Single substitutions in a minibinder against a Nitrincola WGR domain-containing protein

The target was a WGR domain-containing protein from Nitrincola, possibly a single domain of it, with the sequence: MLLRWQNDNQYFTIRVYRDLMGDLILTQSWGDCSSDDSEFTHTLLSSFEEAETIVAKWRLILLRRGFYEHPSDSE

The starting design was a 91-residue minibinder with the sequence: SRSERAARIAARGLRRQGSAEVAERLDSIHRAASRGLSPDEIREVMARTSRLESETLRRADRAREPRRGEAYHWANLVLWRIFLALQARLQ

Structure prediction before any mutation:
């Protein structure tokens, strides 16, 4: 799972992957589109349902902050 | 161990896509973290790890093809676990 949002000058991403150790990891990353500096966090999840809850919360927050969500892209 | 296997798989994936310089940096950090270190040395390796963590995620986010980004993301996750293990050694 890869979700991407941006506004005029900032981006935000959420990745949800099962890692090579078998743990389900949610990775959030964000920063200025014009800067090489970025911040990120990793969160250990107990289920995909927990990921969906976090994603739903961030969709609302980001919408209210003026971000738009990119279409899913697997290419 | 599972951790060592994960690091080898991540480095191999980077090399297969032509990112040998990043793979070498990951291997160097993994070797350094595997040794006995003073607290100051642990902080130094943590800083190196954090910088490569940021770079690998940035490259994953900017990759044009998802499969190229996947190798960088796997490396980022391995580096994150190395960072956590180093942090735990300071506690």
């Amino acid at each position: 799972m890869l979700l991407r949002w941006q506004n005029d000058n900032q981006y935000f991403t959420i990745r949800v992957y099962r890692d090579l150790m078998g743990d389900l990891i949610l990775t959030q990353s964000w920063g200025d589109c014009s800067s090489d500096d970025s911040e990120f966090t990793h969160t250990l999840l107990s289920s995909f349902e927990e990921a969906e809850t976090i994603v739903a919360k961030w969709r609302l927050i980001l919408l209210r902050r003026g971000f738009y969500e990119h279409p899913s892209d697997s290419e | 161990s599972r951790s060592e296997r994960a690091a080898r798989i991540a480095a191999r994936g980077l090399r297969r896509q032509g990112s040998a310089e990043v793979a070498e940096r990951l291997d160097s950090i993994h070797r350094a973290a595997s040794r006995g270190l003073s607290p100051d040395e642990i902080r130094e390796v943590m800083a190196r790890t954090s910088r490569l963590e940021s770079e690998t995620l940035r490259r994953a986010d900017r990759a044009r093809e998802p499969r190229r980004g996947e190798a960088y993301h796997w490396a980022n996750l391995v580096l994150w676990r190395i960072f956590l293990a180093l942090q735990a050694r300071l506690q």

All structures and binding outcomes described here came from computation, and none was measured in an experiment.

Step 1 made the substitution W80K in helix 4 of the binder, and the variant ranked lower than the starting design. W80 had rested against I25 and H42 on the target's strands, whereas the lysine variant could not be placed on the target with confidence. A flexible, charged side chain was probably a poor replacement for a broad ring over these residues. The starting design remained the incumbent, the best design so far.

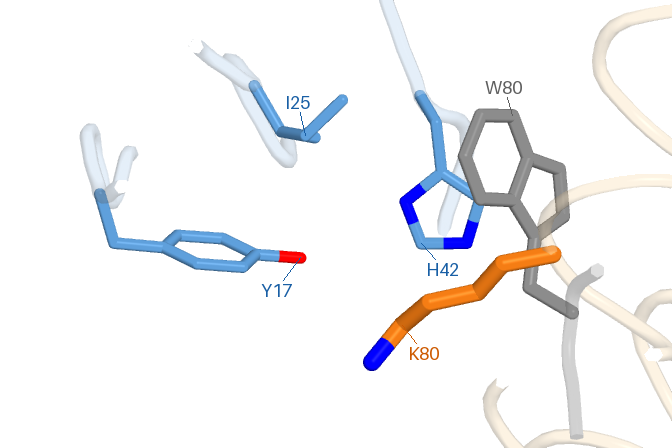
W80K beside target Y17, I25 and H42, with the old side chain in gray, the new one in orange and the target's residues in blue. Dashes in these pictures mark polar contacts in a single prediction; the text goes by what most predictions agree on, which may be fewer bonds.

In step 2, E53V in helix 3 was predicted to impair binding. The glutamate had lain against target F40, presumably through the nonpolar part of its side chain. No reliable complex emerged for the valine variant, so its contacts could not be assessed. Valine is short, branches close to the backbone and is less favorable in helices, so it may have reached F40 poorly or unsettled the helix.

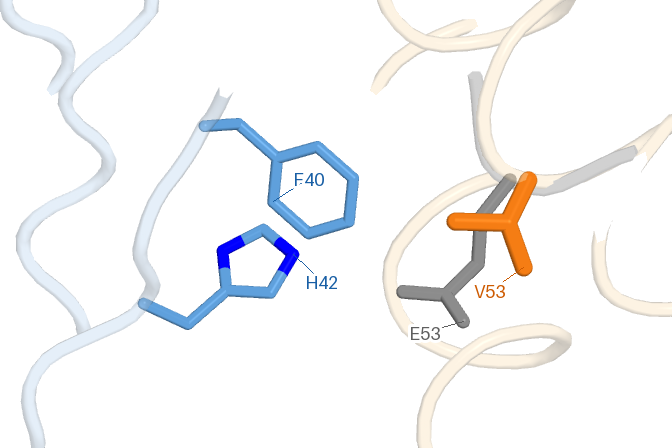
E53V, shown with target F40 and H42.

Step 3 tested D61Q, also in helix 3, and the variant was predicted to bind more weakly. D61 had formed a salt bridge with target R15, a hydrogen bond to target S29 and, through its backbone, a hydrogen bond to target R4. With glutamine, the binder's position became uncertain. The longer, neutral side chain could not have preserved the charge pairing with R15, which was a plausible cause.

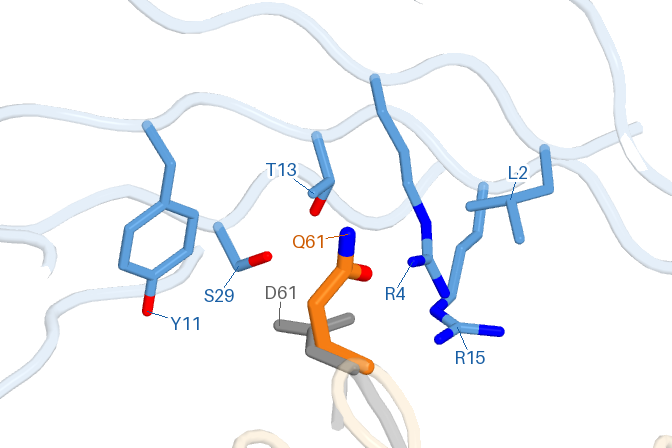
D61Q laid onto the earlier design's pose, near target R4, Y11, R15 and S29.

Step 4 introduced L57M in helix 3, and this design ranked far higher than the incumbent. Methionine lay against the same target residues as leucine had, T27, S29 and F40, while binder L77 gained a contact with target H42. The unchanged partners of position 57 did not by themselves explain so large a gain. An unbranched, more flexible side chain may have fitted the strand surface better and let the neighboring helix settle closer. The L57M design became the incumbent.

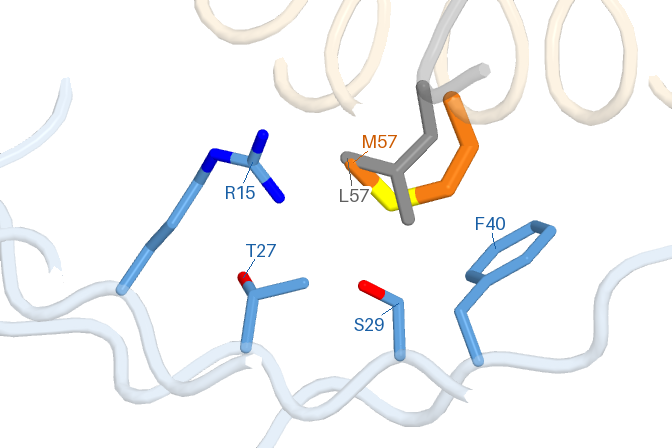
L57M among target R15, T27, S29 and F40.

In step 5, the helix 4 substitution H73E was predicted to impair binding. In the incumbent, H73 touched target R15 and Y17 and formed a hydrogen bond with target T27. Glutamate stayed against R15 and made a salt bridge with it, but lost the contacts with Y17 and T27. Elsewhere, binder E53 gained a hydrogen bond to target H42. The new polar interactions apparently did not make up for the fit of the histidine ring, and H73 was retained.

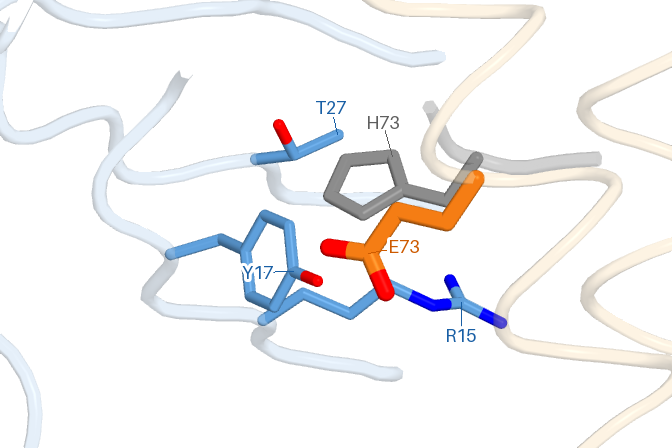
H73E, shown with target R15, Y17 and T27.

Step 6 placed A60D in helix 3, and the variant was predicted to bind far more weakly. A60 had formed a hydrogen bond to target R15 through its backbone, and the aspartate variant gave no dependable binding arrangement. Although an acid near an arginine can be favorable, a backbone interaction needs no help from the side chain. The larger, charged group may have crowded the site or disturbed the existing pairing of target R15 with binder D61.

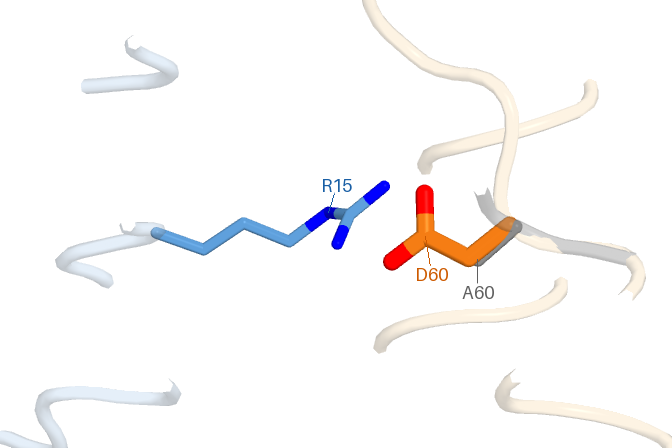
A60D laid onto the earlier design's pose, beside target R15.

With L77T in helix 4, the design from step 7 ranked far lower. The incumbent's leucine sat against target I25 and H42, the same residues that binder W80 covered. The threonine variant could not be positioned reliably. Its smaller, partly polar side chain probably left this patch underfilled and brought a hydroxyl group to a place better suited to hydrocarbon.

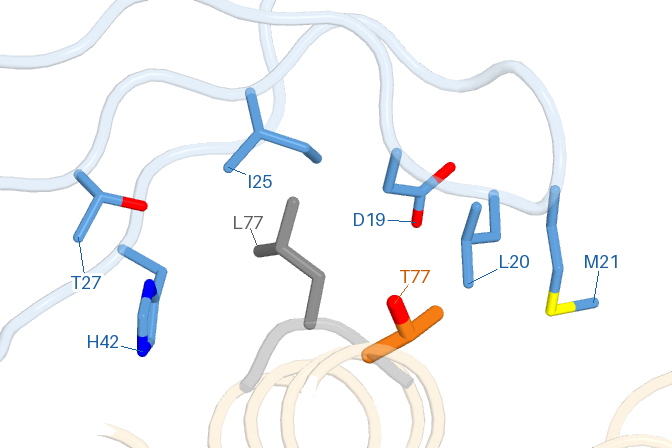
L77T among target D19, L20, M21, I25, T27 and H42.

Step 8 tested W80L, which was predicted to impair binding greatly. Tryptophan had again spanned target I25 and H42, and the leucine variant yielded no trustworthy model of the complex. Because leucine is nonpolar, the result suggested that hydrophobicity alone was insufficient at position 80. Together with W80K, it pointed to a need for the area or flat shape of an aromatic ring.

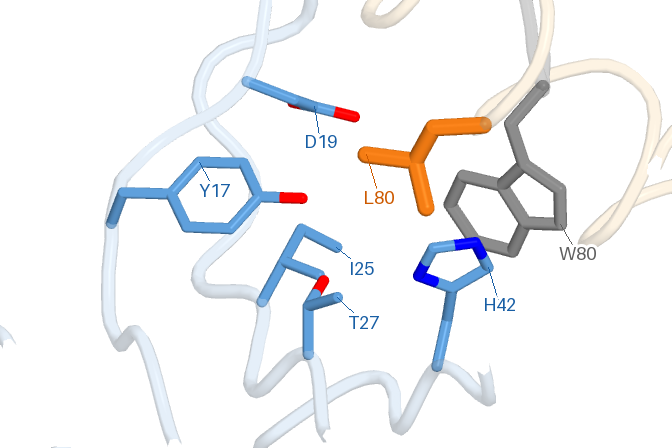
W80L, shown with target Y17, D19, I25, T27 and H42.

In step 9, the D61H variant ranked far below the incumbent. D61 had lain against target Y11, formed hydrogen bonds with Y11 and S29, and paired with R15. Histidine kept only the close contact with Y11, and binder M57 lost its contact with target T27. The bulkier ring, lacking a negative charge, seemed unable to sustain the polar network and may also have shifted the adjacent turn of helix 3.

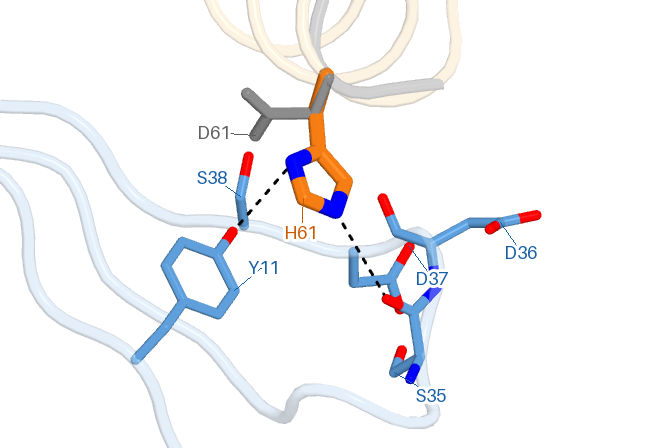
D61H with the old binder laid onto the new pose, near target Y11, S35, D36, D37 and S38.

Step 10 made the substitution D61N, and the variant was predicted to bind more weakly. Asparagine remained against target Y11 and formed hydrogen bonds with target R15, S29 and S38. However, the salt bridge to R15 and the hydrogen bond to Y11 were gone, as was the contact between binder M57 and target T27. Since asparagine is almost the same size as aspartate, this comparison suggested that the charged carboxylate itself mattered.

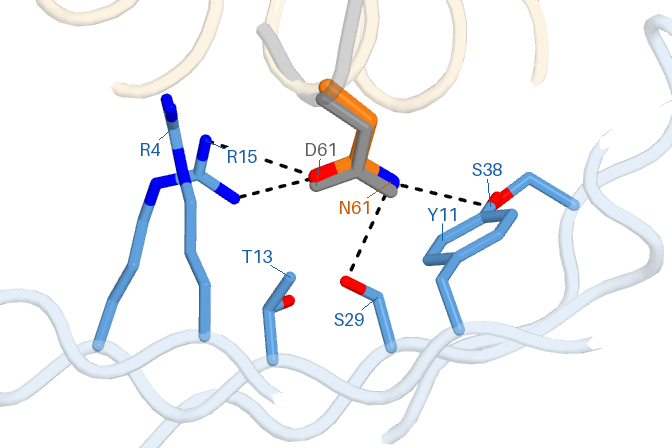
D61N among target R4, Y11, T13, R15, S29 and S38.

R81F in helix 4 was the substitution in step 11, and the design ranked far lower. The arginine had formed salt bridges with target D19 and D23 while lying alongside target M21. The placement of the phenylalanine variant was too uncertain to interpret. An aromatic ring might have suited the methionine, but it offered no positive charge to the aspartates, which probably accounted for much of the loss.

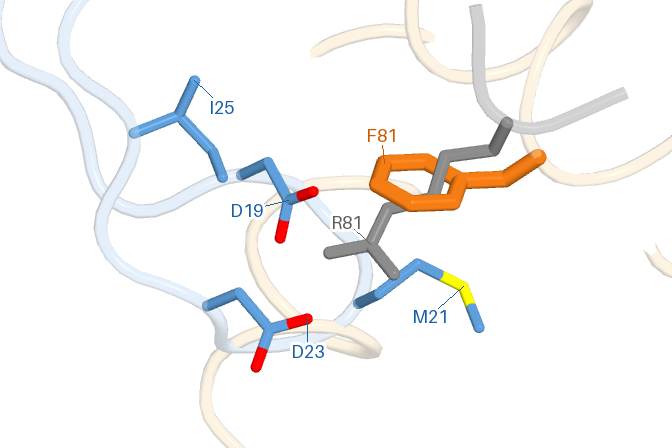
R81F laid onto the earlier design's pose, near target D19, M21, D23 and I25.

Step 12 shortened a helix 3 side chain through E53D, and the variant ranked lower. Aspartate touched target F40 just as glutamate had, so the contacts did not explain the difference. With the charge unchanged, the missing methylene group may have reduced the nonpolar surface offered to the ring. Aspartate's lower preference for helices could also have contributed.

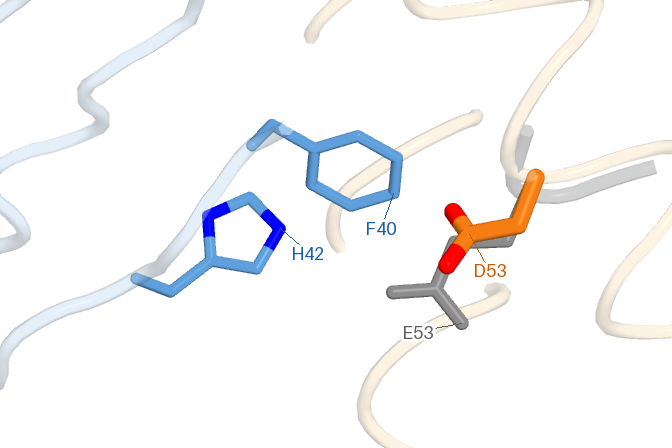
E53D beside target F40 and H42.

In step 13, W80Y left predicted binding about the same. Tyrosine kept the contact with target H42 but not the one with target I25. Binder L77 also lost its contact with H42, while binder E53 gained a hydrogen bond to that residue. These changes may have offset one another, and the contrast with lysine and leucine supported a preference for an aromatic ring at position 80. The incumbent kept its tryptophan.

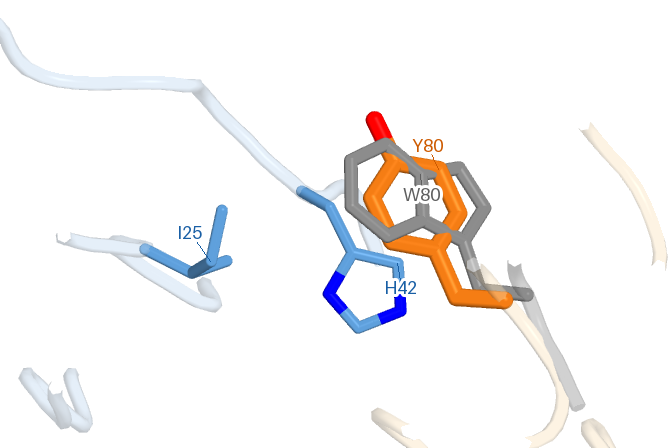
W80Y, shown with target I25 and H42.

Step 14 introduced E53M, and the design was predicted to bind more tightly. Target F40 was the partner both before and after, so any advantage probably lay in the quality of that contact. Methionine has a reach similar to glutamate's, suits a helix, and presents an uncharged, sulfur-containing end that interacts well with aromatic rings. This reading also fitted the lower ranks of the shorter valine and aspartate. E53M was carried forward with L57M in the new incumbent.

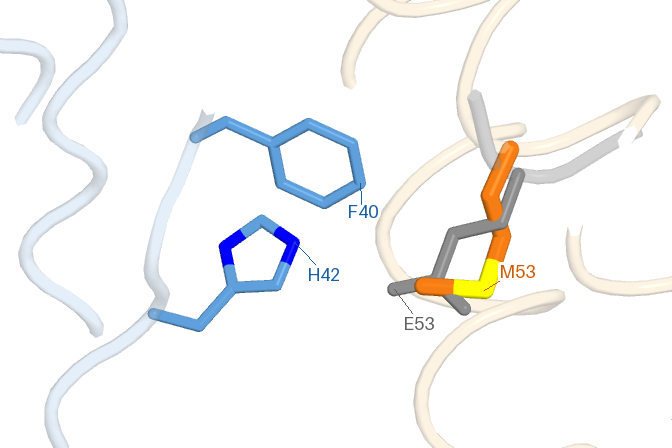
E53M next to target F40 and H42.

Step 15 applied H73E to this incumbent, and the variant was predicted to bind far more weakly. Histidine had touched target R15, Y17 and T27, with a hydrogen bond to T27. Glutamate stayed against R15 and Y17 and formed a salt bridge with R15, but no longer engaged T27. Binder D61 gained a hydrogen bond to target S38, whereas binder M57 and W80 lost their contacts with target T27 and I25, respectively. In both backgrounds, the added salt bridge appeared to be a poor exchange for the histidine's interaction with T27.

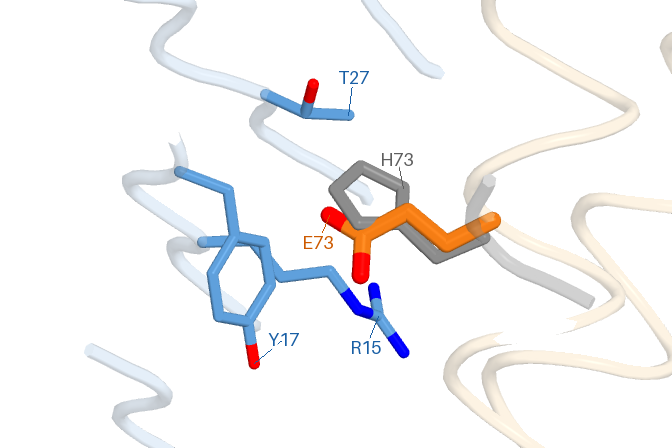
H73E in the design carrying M53 and M57, with target R15, Y17 and T27.

In step 16, D61N was tested on the same incumbent and was predicted to impair binding. Asparagine lay against target Y11 and formed hydrogen bonds with target R15 and S29, but lacked aspartate's salt bridge to R15 and hydrogen bond to Y11. Binder M57 again lost contact with target T27. Glutamine, histidine and asparagine had all ranked below aspartate, consistent with a need for negative charge at this position.

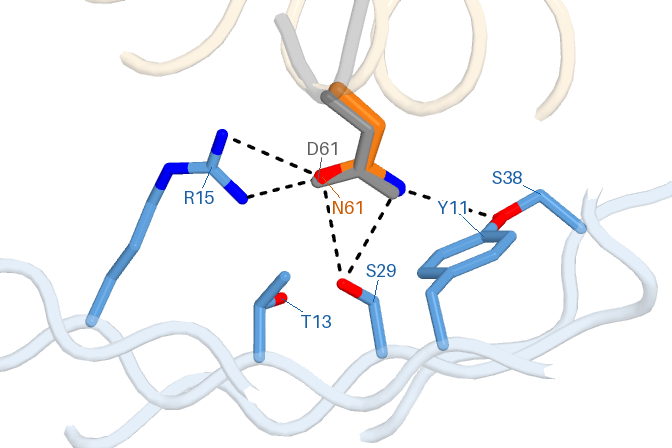
D61N, shown with target Y11, T13, R15, S29 and S38.

Step 17 enlarged a helix 4 side chain through L77F, and the design ranked far lower. Leucine had fitted against target I25 and H42, but no well-defined complex was obtained with phenylalanine. The rigid ring may have been too large for the space next to binder W80. Taken with L77T, the result suggested that this site favored a nonpolar side chain close to leucine in size and shape.

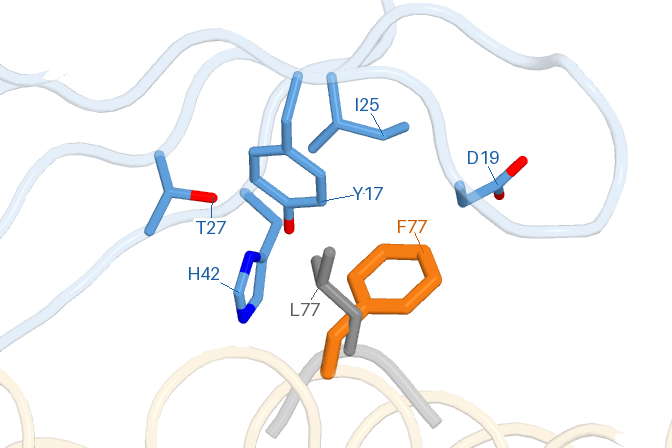
L77F among target Y17, D19, I25, T27 and H42.

In step 18, W74R in helix 4 was predicted to improve binding. The incumbent's tryptophan had touched only L20, in a loop of the target. Arginine preserved that contact and added a hydrogen bond to target Y17, and binder L77 also came into contact with Y17. The long hydrocarbon portion of arginine probably supplied enough nonpolar surface for L20 while its polar tip reached the tyrosine. W74R joined E53M and L57M in the incumbent.

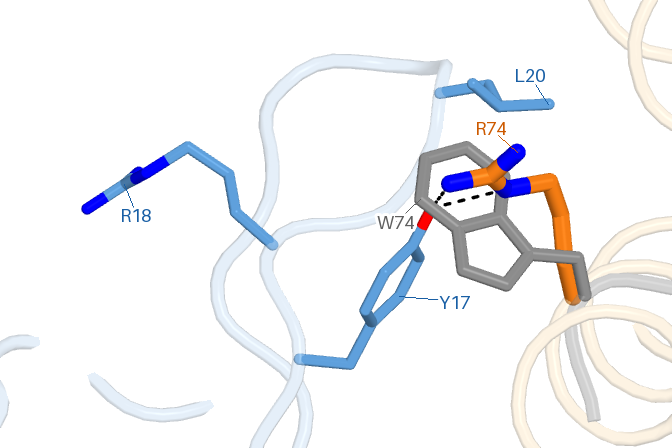
W74R beside target Y17, R18 and L20.

Step 19 tested N76S in helix 4, and the variant ranked about level with the incumbent. Serine maintained the hydrogen bond that asparagine had made to target H42. Binder M57 gained a contact with H42 and lost one with target S29. Either small polar side chain appeared able to serve at position 76, and the substitution was not carried forward.

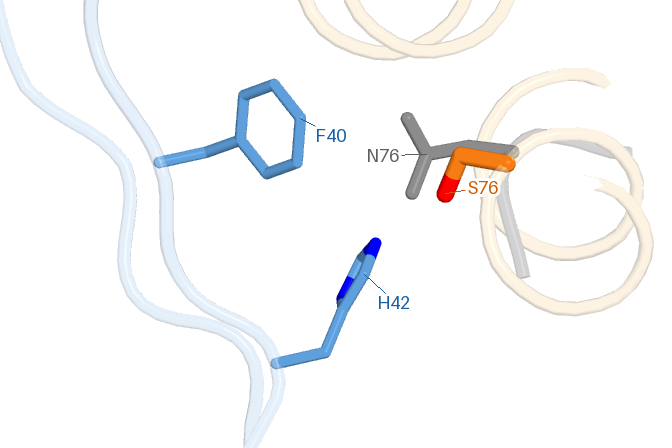
N76S, shown with target F40 and H42.

The best design overall was the one from step 18, which carried E53M, L57M and W74R. It ranked far higher than the starting design, and its interface was predicted with confidence. Its sequence was: SRSERAARIAARGLRRQGSAEVAERLDSIHRAASRGLSPDEIREVMARTSRLMSETMRRADRAREPRRGEAYHRANLVLWRIFLALQARLQ

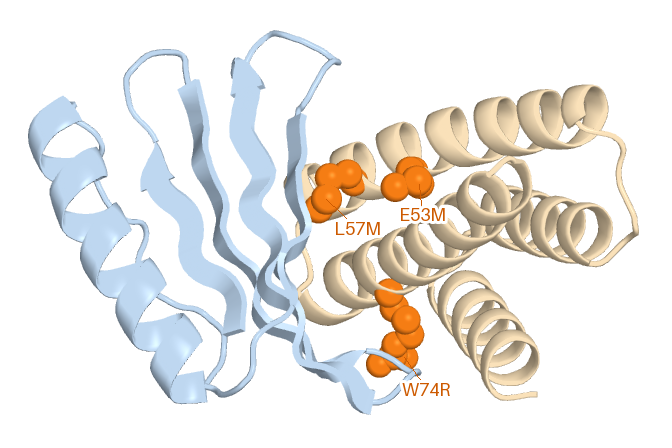
The whole final complex, with the target in pale blue, the binder in pale orange and the side chains that differ from the start (M53, M57 and R74) as orange spheres.

Overall, the predictions favored a binder that laid helices 3 and 4 across the target's strands and adjoining loops. On helix 3, they favored long, flexible, nonpolar side chains, with methionine at position 53 against target F40 and methionine at position 57 against target R15, T27, S29 and F40. Of the retained substitutions, L57M brought the largest predicted gain. The same helix did best with a small alanine at position 60 and with aspartate at position 61, which paired with target R15 and formed hydrogen bonds with target Y11 and S29.

On helix 4, the predictions favored histidine at position 73 for target T27, arginine at position 74 for target Y17 and L20, and arginine at position 81 for target D19 and D23. The patch formed by target I25 and H42 was best served by leucine at position 77 and an aromatic residue, tryptophan or tyrosine, at position 80. Either asparagine or serine at position 76 supplied a hydrogen bond to H42. Binder R2, A6 and I9 also met the target loop at L20 and M21, and binder R58 and R62 met the loop at S35 and D36, but these positions were not varied and their preferences remained untested.

The predictions disfavored short side chains at binder position 53, threonine or phenylalanine at 77, loss of the aromatic ring at 80, and removal of the charge at 61 or 81. They also disfavored extra acids near target R15, at binder positions 60 and 73, even when a new salt bridge formed. The substitutions predicted to tighten binding all preserved the established charge pairs and appeared to refine the fit around them.